Researcher: The target is DNA-directed RNA polymerase subunit Rpo4 from the TACK group: MKILKLKEVTLPTVKELLEERQQRAPLEPYQSSALHHASRFAKLPPDKAESLVKELVESFKMSRATAIQIANTMPSSIPELRTILARETKVFLTEDLEKMLNIIASYST

The starting design is a 73-residue minibinder: NNKLKIERGKVFLLKFDPDTGIPTGAFVIEVELINELDEKGHLTPKFIKKLKRLFRKRGVDVSGPQDIVFFPN

The two are predicted to dock like this:
């Protein structure tokens, strides 16, 4: 086994890649199950989800892994955000969380 | 000699919250597989073990429920 590249991605990106692959050939049952999961939980177009990830990392200096979890779940409340951000070592003020929610909401449309 | 079958493609790993079933992480891994698919083209348990070891070495938590699937290029 050689790993040529490893990248953490958003669920919308997984959905896009699986749909692109499906256009070339029918998916096997396990591949279809993965597409079903990604489709059920993806909340944004893949380019918007990636843009949100980049903005959160740049503006708040959070890890890419945490920003991806935000883009996958699209939290709408401070308690939801605090749960996701609990994995970060940096402490975020309530004002930061409110700014995050405003940014997140701006991508929902 | 057909002892080596090389397959290039992508592996998708989807991680789930065990309590809610909501996906918590997603990875795309570009790979070259050498005899690591079974007769139906599925990833072998041996490959799954190797992949999980590599993720652990990179600090990725691979405990709990997940989907791991391979797509040839």
């Amino acid at each position: 086994m050689k790993i040529l590249k490893l990248k953490e991605v958003t669920l919308p990106t997984v959905k896009e890649l699986l749909e692109e692959r499906q256009q070339r050939a029918p998916l096997e049952p396990y591949q279809s199950s993965a597409l079903h999961h990604a489709s059920r939980f993806a909340k944004l177009p893949p380019d918007k989800a990636e843009s949100l990830v980049k903005e959160l990392v740049e503006s708040f200096k959070m890890s890419r892994a945490t920003a991806i979890q935000i883009a996958n779940t699209m939290p709408s409340s401070i308690p939801e955000l605090r749960t996701i951000l609990a994995r970060e070592t940096k402490v975020f003020l309530t004002e930061d969380l409110e700014k995050m929610l405003n940014i997140i909401a701006s991508y929902s449309t | 000699n057909n002892k080596l079958k090389i397959e290039r493609g992508k592996v998708f790993l989807l991680k789930f919250d065990p309590d809610t079933g909501i996906p918590t992480g997603a990875f795309v891994i570009e790979v070259e597989l050498i005899n690591e698919l079974d007769e139906k083209g599925h990833l072998t348990p041996k490959f799954i073990k190797k992949l999980k070891r590599l993720f652990r070495k990179r600090g990725v938590d691979v405990s709990g429920p997940q989907d791991i699937v391979f797509f040839p290029n």

How does it sit?

Modeller: Its second strand pairs with the target's N-terminal strand, through backbone hydrogen bonds from binder Ala26, Val28, Glu30 and Glu32. Its first and third strands meet the target's helices, and its helix covers target Met1, Ile3 and Leu6. Every structure and binding effect here is a computed prediction rather than a measurement.

Researcher: Does the binder mutation Ile29 to Trp strengthen or weaken the complex?

Modeller: It is predicted to weaken it. Ile29, on the second strand, rests against target Ile3 and Leu6. Tryptophan may be too bulky there, but the variant cannot be placed reliably, so its contacts are unknown.

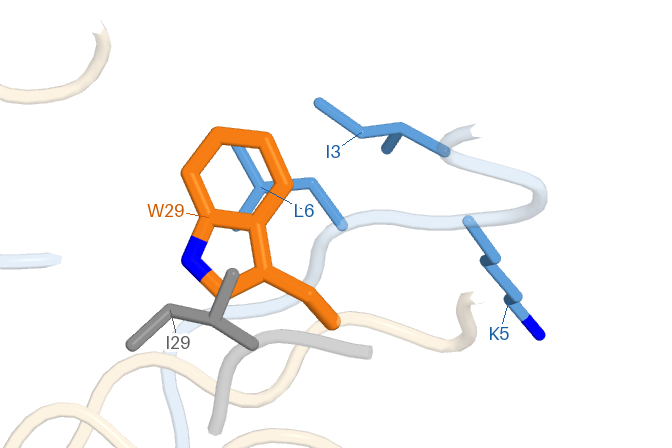
Ile29 to Trp beside target Ile3, Lys5 and Leu6, with the old side chain gray, the new one orange and target residues blue. In every panel, a dashed line is a polar contact in that particular model; the text counts only contacts that most of the models share.

Researcher: Tell me whether Leu14 to Phe gains or loses affinity.

Modeller: Neither; predicted affinity is about the same. This first-strand leucine touches target Val14, and phenylalanine also reaches Leu11, Ala34 and His37. The wider contact brings no evident benefit, so leucine stays.

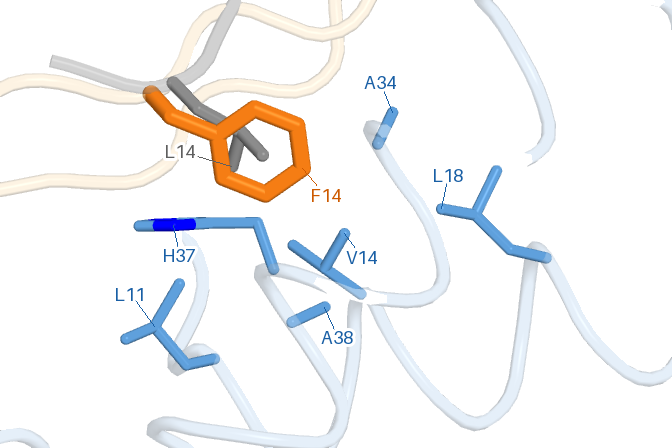
Leu14 to Phe among target Leu11, Val14, Ala34 and His37.

Researcher: Is Ile29 to Val worth it?

Modeller: Not for binding; no change is expected. Valine is a carbon shorter but still meets target Ile3 and Leu6. New contacts elsewhere include a salt bridge from binder Lys15 to target Glu8, yet the starting design remains the baseline.

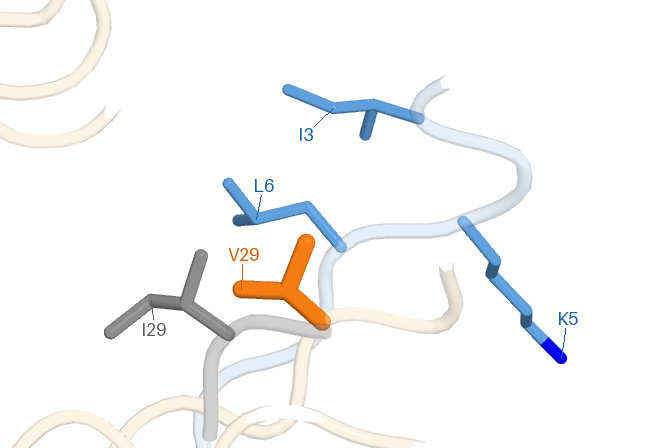
Ile29 to Val near target Ile3, Lys5 and Leu6.

Researcher: Is Gly25 to Lys better, worse or the same as the baseline?

Modeller: Better, by prediction, and it is carried forward. This second-strand glycine has no stable target contact, while lysine lies near target Arg87. Like charges should repel, so the contacts don't explain the gain. Replacing flexible glycine might steady the strand.

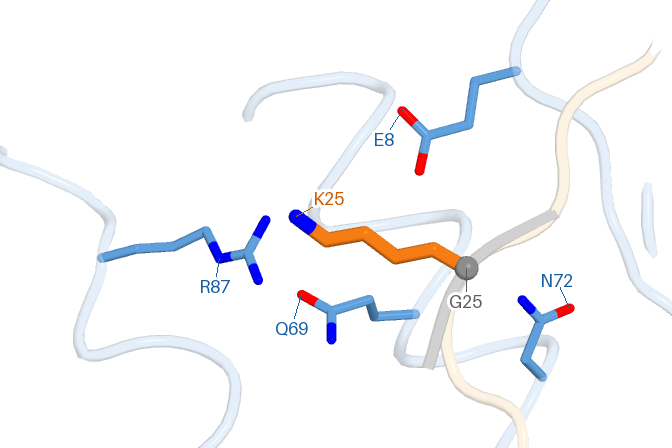
Gly25 to Lys with target Glu8, Gln69, Asn72 and Arg87.

Researcher: Is Pro23 to Val an upgrade on that baseline?

Modeller: No, it's a predicted downgrade. The loop proline lies against target Leu11 and Phe41; valine keeps Leu11 but trades Phe41 for Ala34. Binder Phe71 also slips off target Leu27 and Gln31. Proline's rigid ring may help seat the binder.

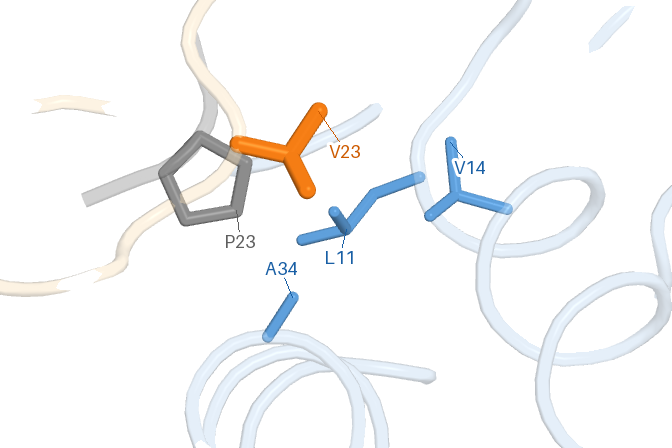
Pro23 to Val near target Leu11, Val14 and Ala34, with the old binder laid onto the new pose.

Researcher: Say what Val31 to Ile does to the interaction.

Modeller: It loosens the modelled interaction. This second-strand valine only grazes target Lys2, Ile3 and Leu4, whereas isoleucine presses against Met1 and Ile3. The extra bulk may disturb the paired strands.

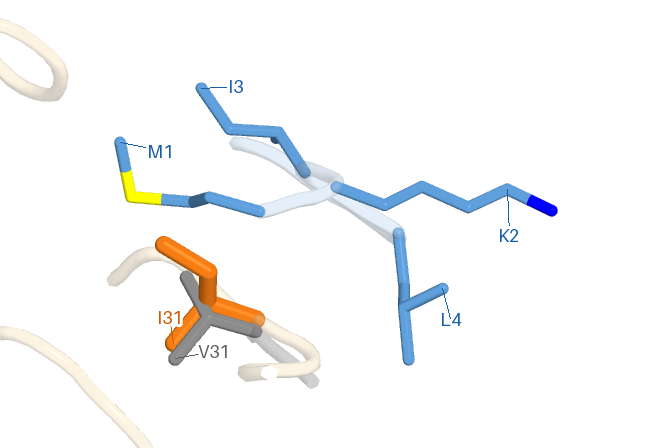
Val31 to Ile alongside target Met1, Lys2, Ile3 and Leu4.

Researcher: Does Phe27 to Met strengthen or weaken the complex?

Modeller: It weakens it greatly in the prediction. From the second strand, Phe27 covers target Leu6 and Glu8. Methionine keeps both and adds Lys7, so perhaps a flat, rigid ring fits this surface better than a flexible chain.

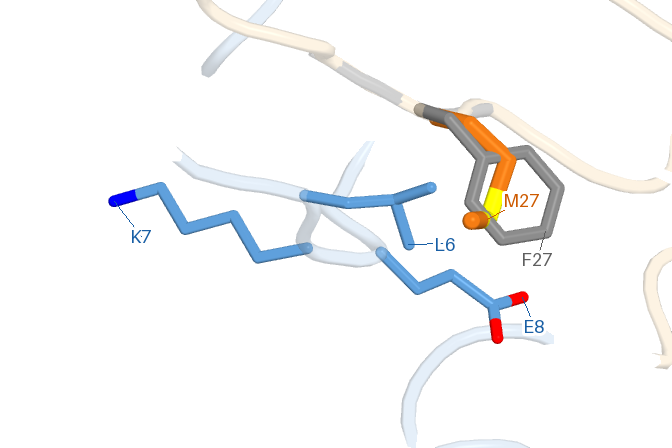
Phe27 to Met against target Leu6, Lys7 and Glu8.

Researcher: Tell me whether Phe71 to Ile gains or loses affinity.

Modeller: It gains predicted affinity and joins Lys25 in the baseline. Either side chain on this third strand contacts target Leu18, Arg21, Leu27 and Gln31. Hydrogen bonds appear from binder Gly41 to target Tyr30 and binder Asp67 to target Ser33, suggesting that the smaller residue lets this edge settle closer.

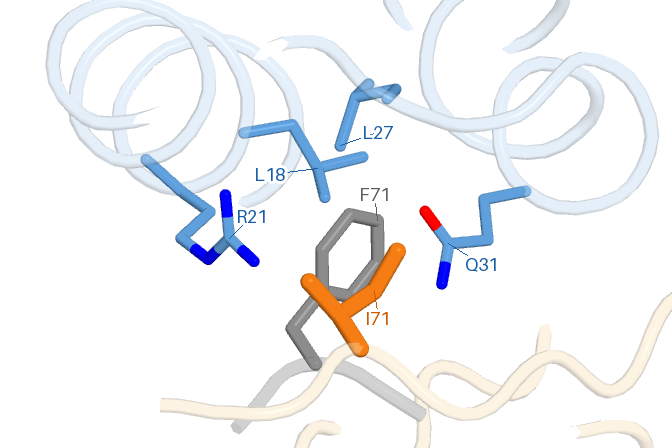
Phe71 to Ile among target Leu18, Arg21, Leu27 and Gln31.

Researcher: What about Arg58 to Met? Worth it?

Modeller: Probably not; binding is predicted to fall sharply. Both residues reach target Leu6 from the helix, but elsewhere binder Val28 loses target Leu17 and binder Lys50 loses target Met1. Arginine may suit a partly exposed site, with its stem on the leucine and its charge in water.

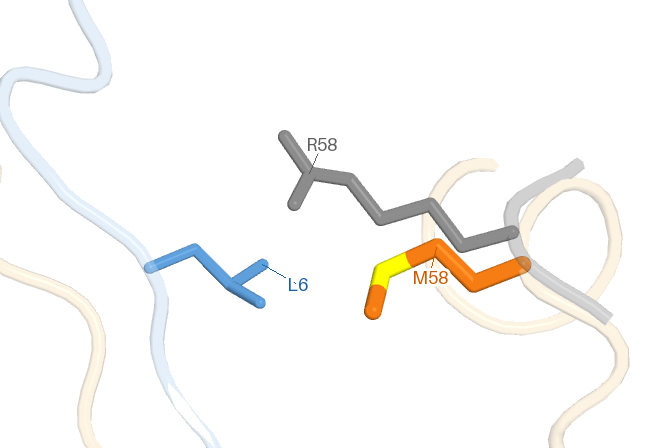
Arg58 to Met beside target Leu6.

Researcher: Is Phe12 to Ile better, worse or the same for binding?

Modeller: About the same, as computed, so Phe12 stays. At this first-strand position, isoleucine meets target Val14, Leu17 and Leu18 just as the ring does.

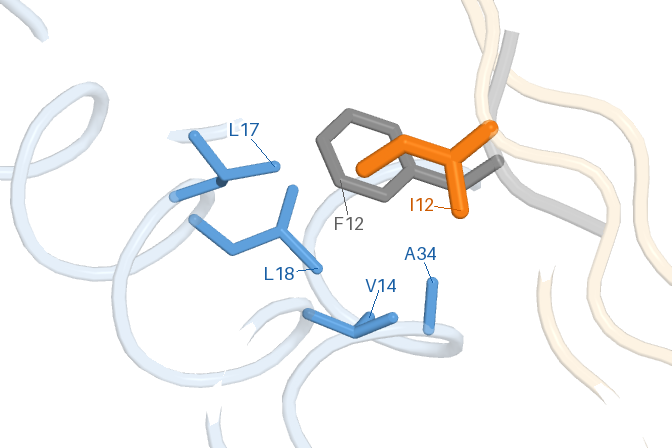
Phe12 to Ile facing target Val14, Leu17 and Leu18.

Researcher: Is Phe70 to Tyr an upgrade?

Modeller: No, it's a predicted downgrade. Either residue on this third strand makes a backbone hydrogen bond to target Gln31. Elsewhere, binder Gly41 loses its hydrogen bond to target Tyr30 and binder Asp67 its bond to target Ser33, but the contacts don't explain why an added hydroxyl hurts.

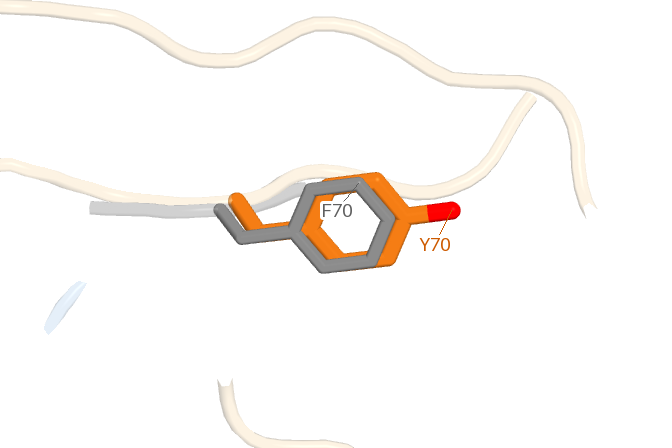
Phe70 to Tyr, with no target residue close enough to be drawn.

Researcher: Say what Phe12 to Ala does to the interaction.

Modeller: Nothing notable; the modelled interaction holds, and the baseline is unchanged. Alanine gives up target Leu17 and Leu18 and only brushes Val14. Binder Gly41 and Asp67 again lose their hydrogen bonds, and binder Ile71 leaves target Leu27. However, binder Lys10 and Leu14 pick up target Leu17 and Val14 respectively, which may compensate.

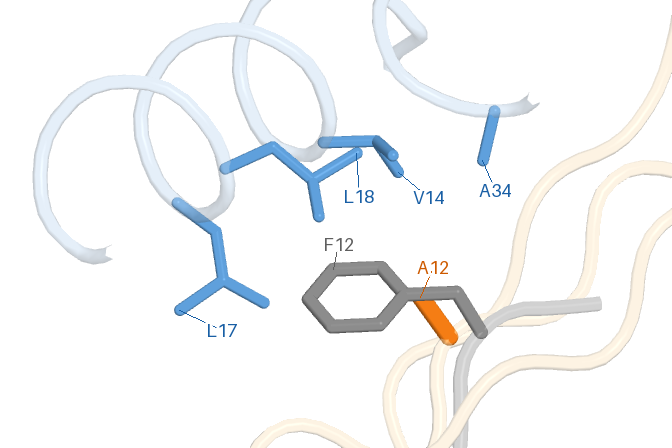
Phe12 to Ala facing target Val14, Leu17 and Leu18.

Researcher: On the present baseline, does Ile29 to Val strengthen or weaken the complex?

Modeller: It is predicted to weaken it greatly, although valine still meets target Ile3 and Leu6. The contacts lost elsewhere match those in the neutral Phe12 to Ala trial, so they don't explain the drop. A mutation tolerated in the starting design is costly with Lys25 and Ile71 present.

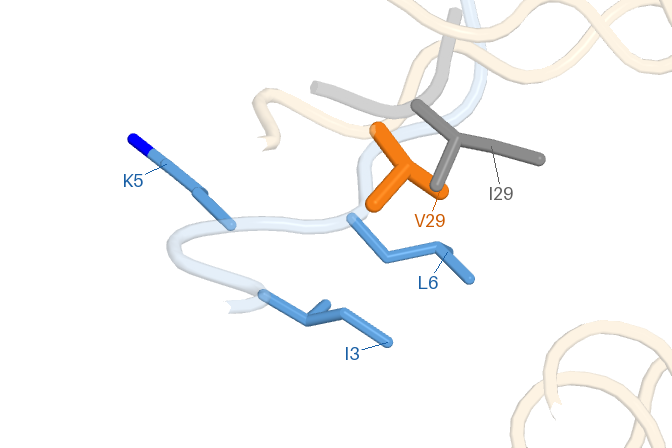
Ile29 to Val near target Ile3, Lys5 and Leu6.

Researcher: Tell me whether His42 to Trp gains or loses affinity.

Modeller: It loses predicted affinity. The loop histidine leans on target Tyr30, while tryptophan finds no lasting target contact. Its larger ring may not fit beside the tyrosine.

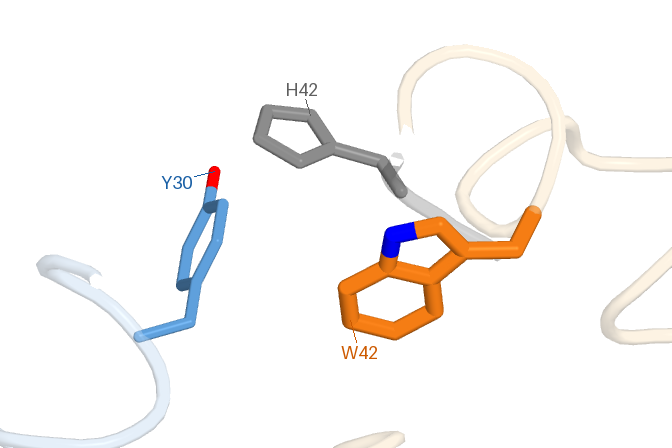
His42 to Trp near target Tyr30.

Researcher: Is Phe55 to Leu worth making?

Modeller: Probably, yes. A gain in binding is predicted, and it enters the baseline. This helix position keeps its contact with target Leu6, while binder Leu14, Phe27 and Leu33 gain target Leu11, Leu6 and Met1 respectively. A smaller hydrophobic residue may allow a snugger overall fit.

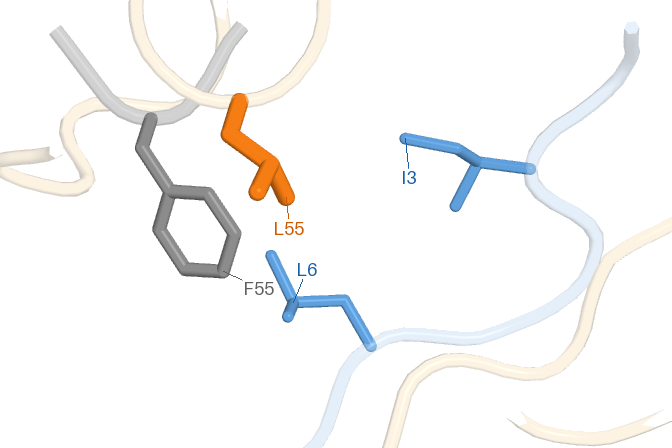
Phe55 to Leu beside target Ile3 and Leu6.

Researcher: Is Phe47 to Ala better, worse or the same as the baseline?

Modeller: Better in the prediction, so it is kept. The helix phenylalanine lies against target Met1, which alanine scarcely reaches, and binder Asp67 loses a hydrogen bond to the backbone of target Ala34. These losses don't explain a gain, though removing the ring might relieve crowding.

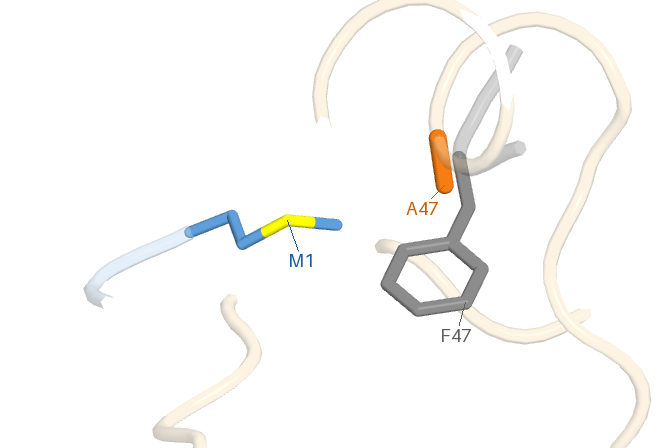
Phe47 to Ala beside target Met1.

Researcher: Which design comes out best overall?

Modeller: The one carrying Gly25 to Lys, Phe71 to Ile, Phe55 to Leu and Phe47 to Ala. It is predicted to bind far better than the start, with a confidently modelled interface.

Its sequence is: NNKLKIERGKVFLLKFDPDTGIPTKAFVIEVELINELDEKGHLTPKAIKKLKRLLRKRGVDVSGPQDIVFIPN

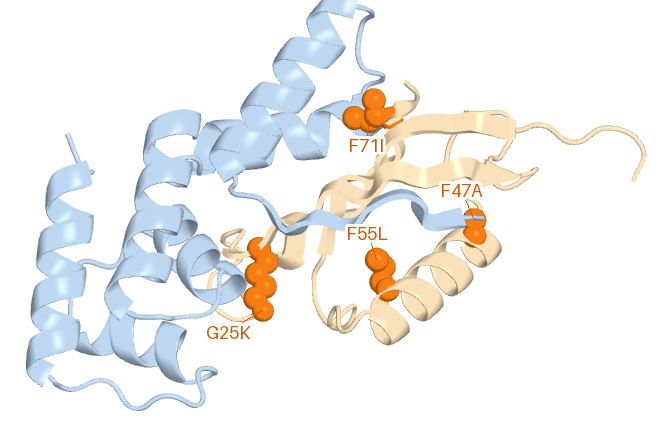
The whole final complex, with the target pale blue, the binder pale orange and side chains that differ from the start as orange spheres.

Researcher: What does this target want from a binder?

Modeller: The predictions favor backbone pairing along binder Ala26 to Glu32, with aromatic Phe27, small Val31 and Ile29 rather than valine or tryptophan. Binder Leu55 and Arg58 cover target Ile3 and Leu6. Against the target's helices, the predictions favor binder Pro23, His42 and compact, hydrophobic Ile71. Lysine beats glycine at binder position 25, and phenylalanine beats tyrosine at 70, while 12 and 14 tolerate the changes tried.

They disfavor tryptophan at binder position 42 and especially methionine at 27 or 58. Smaller side chains do better than phenylalanine at 47, 55 and 71, so added bulk or contact alone is a poor guide to predicted binding.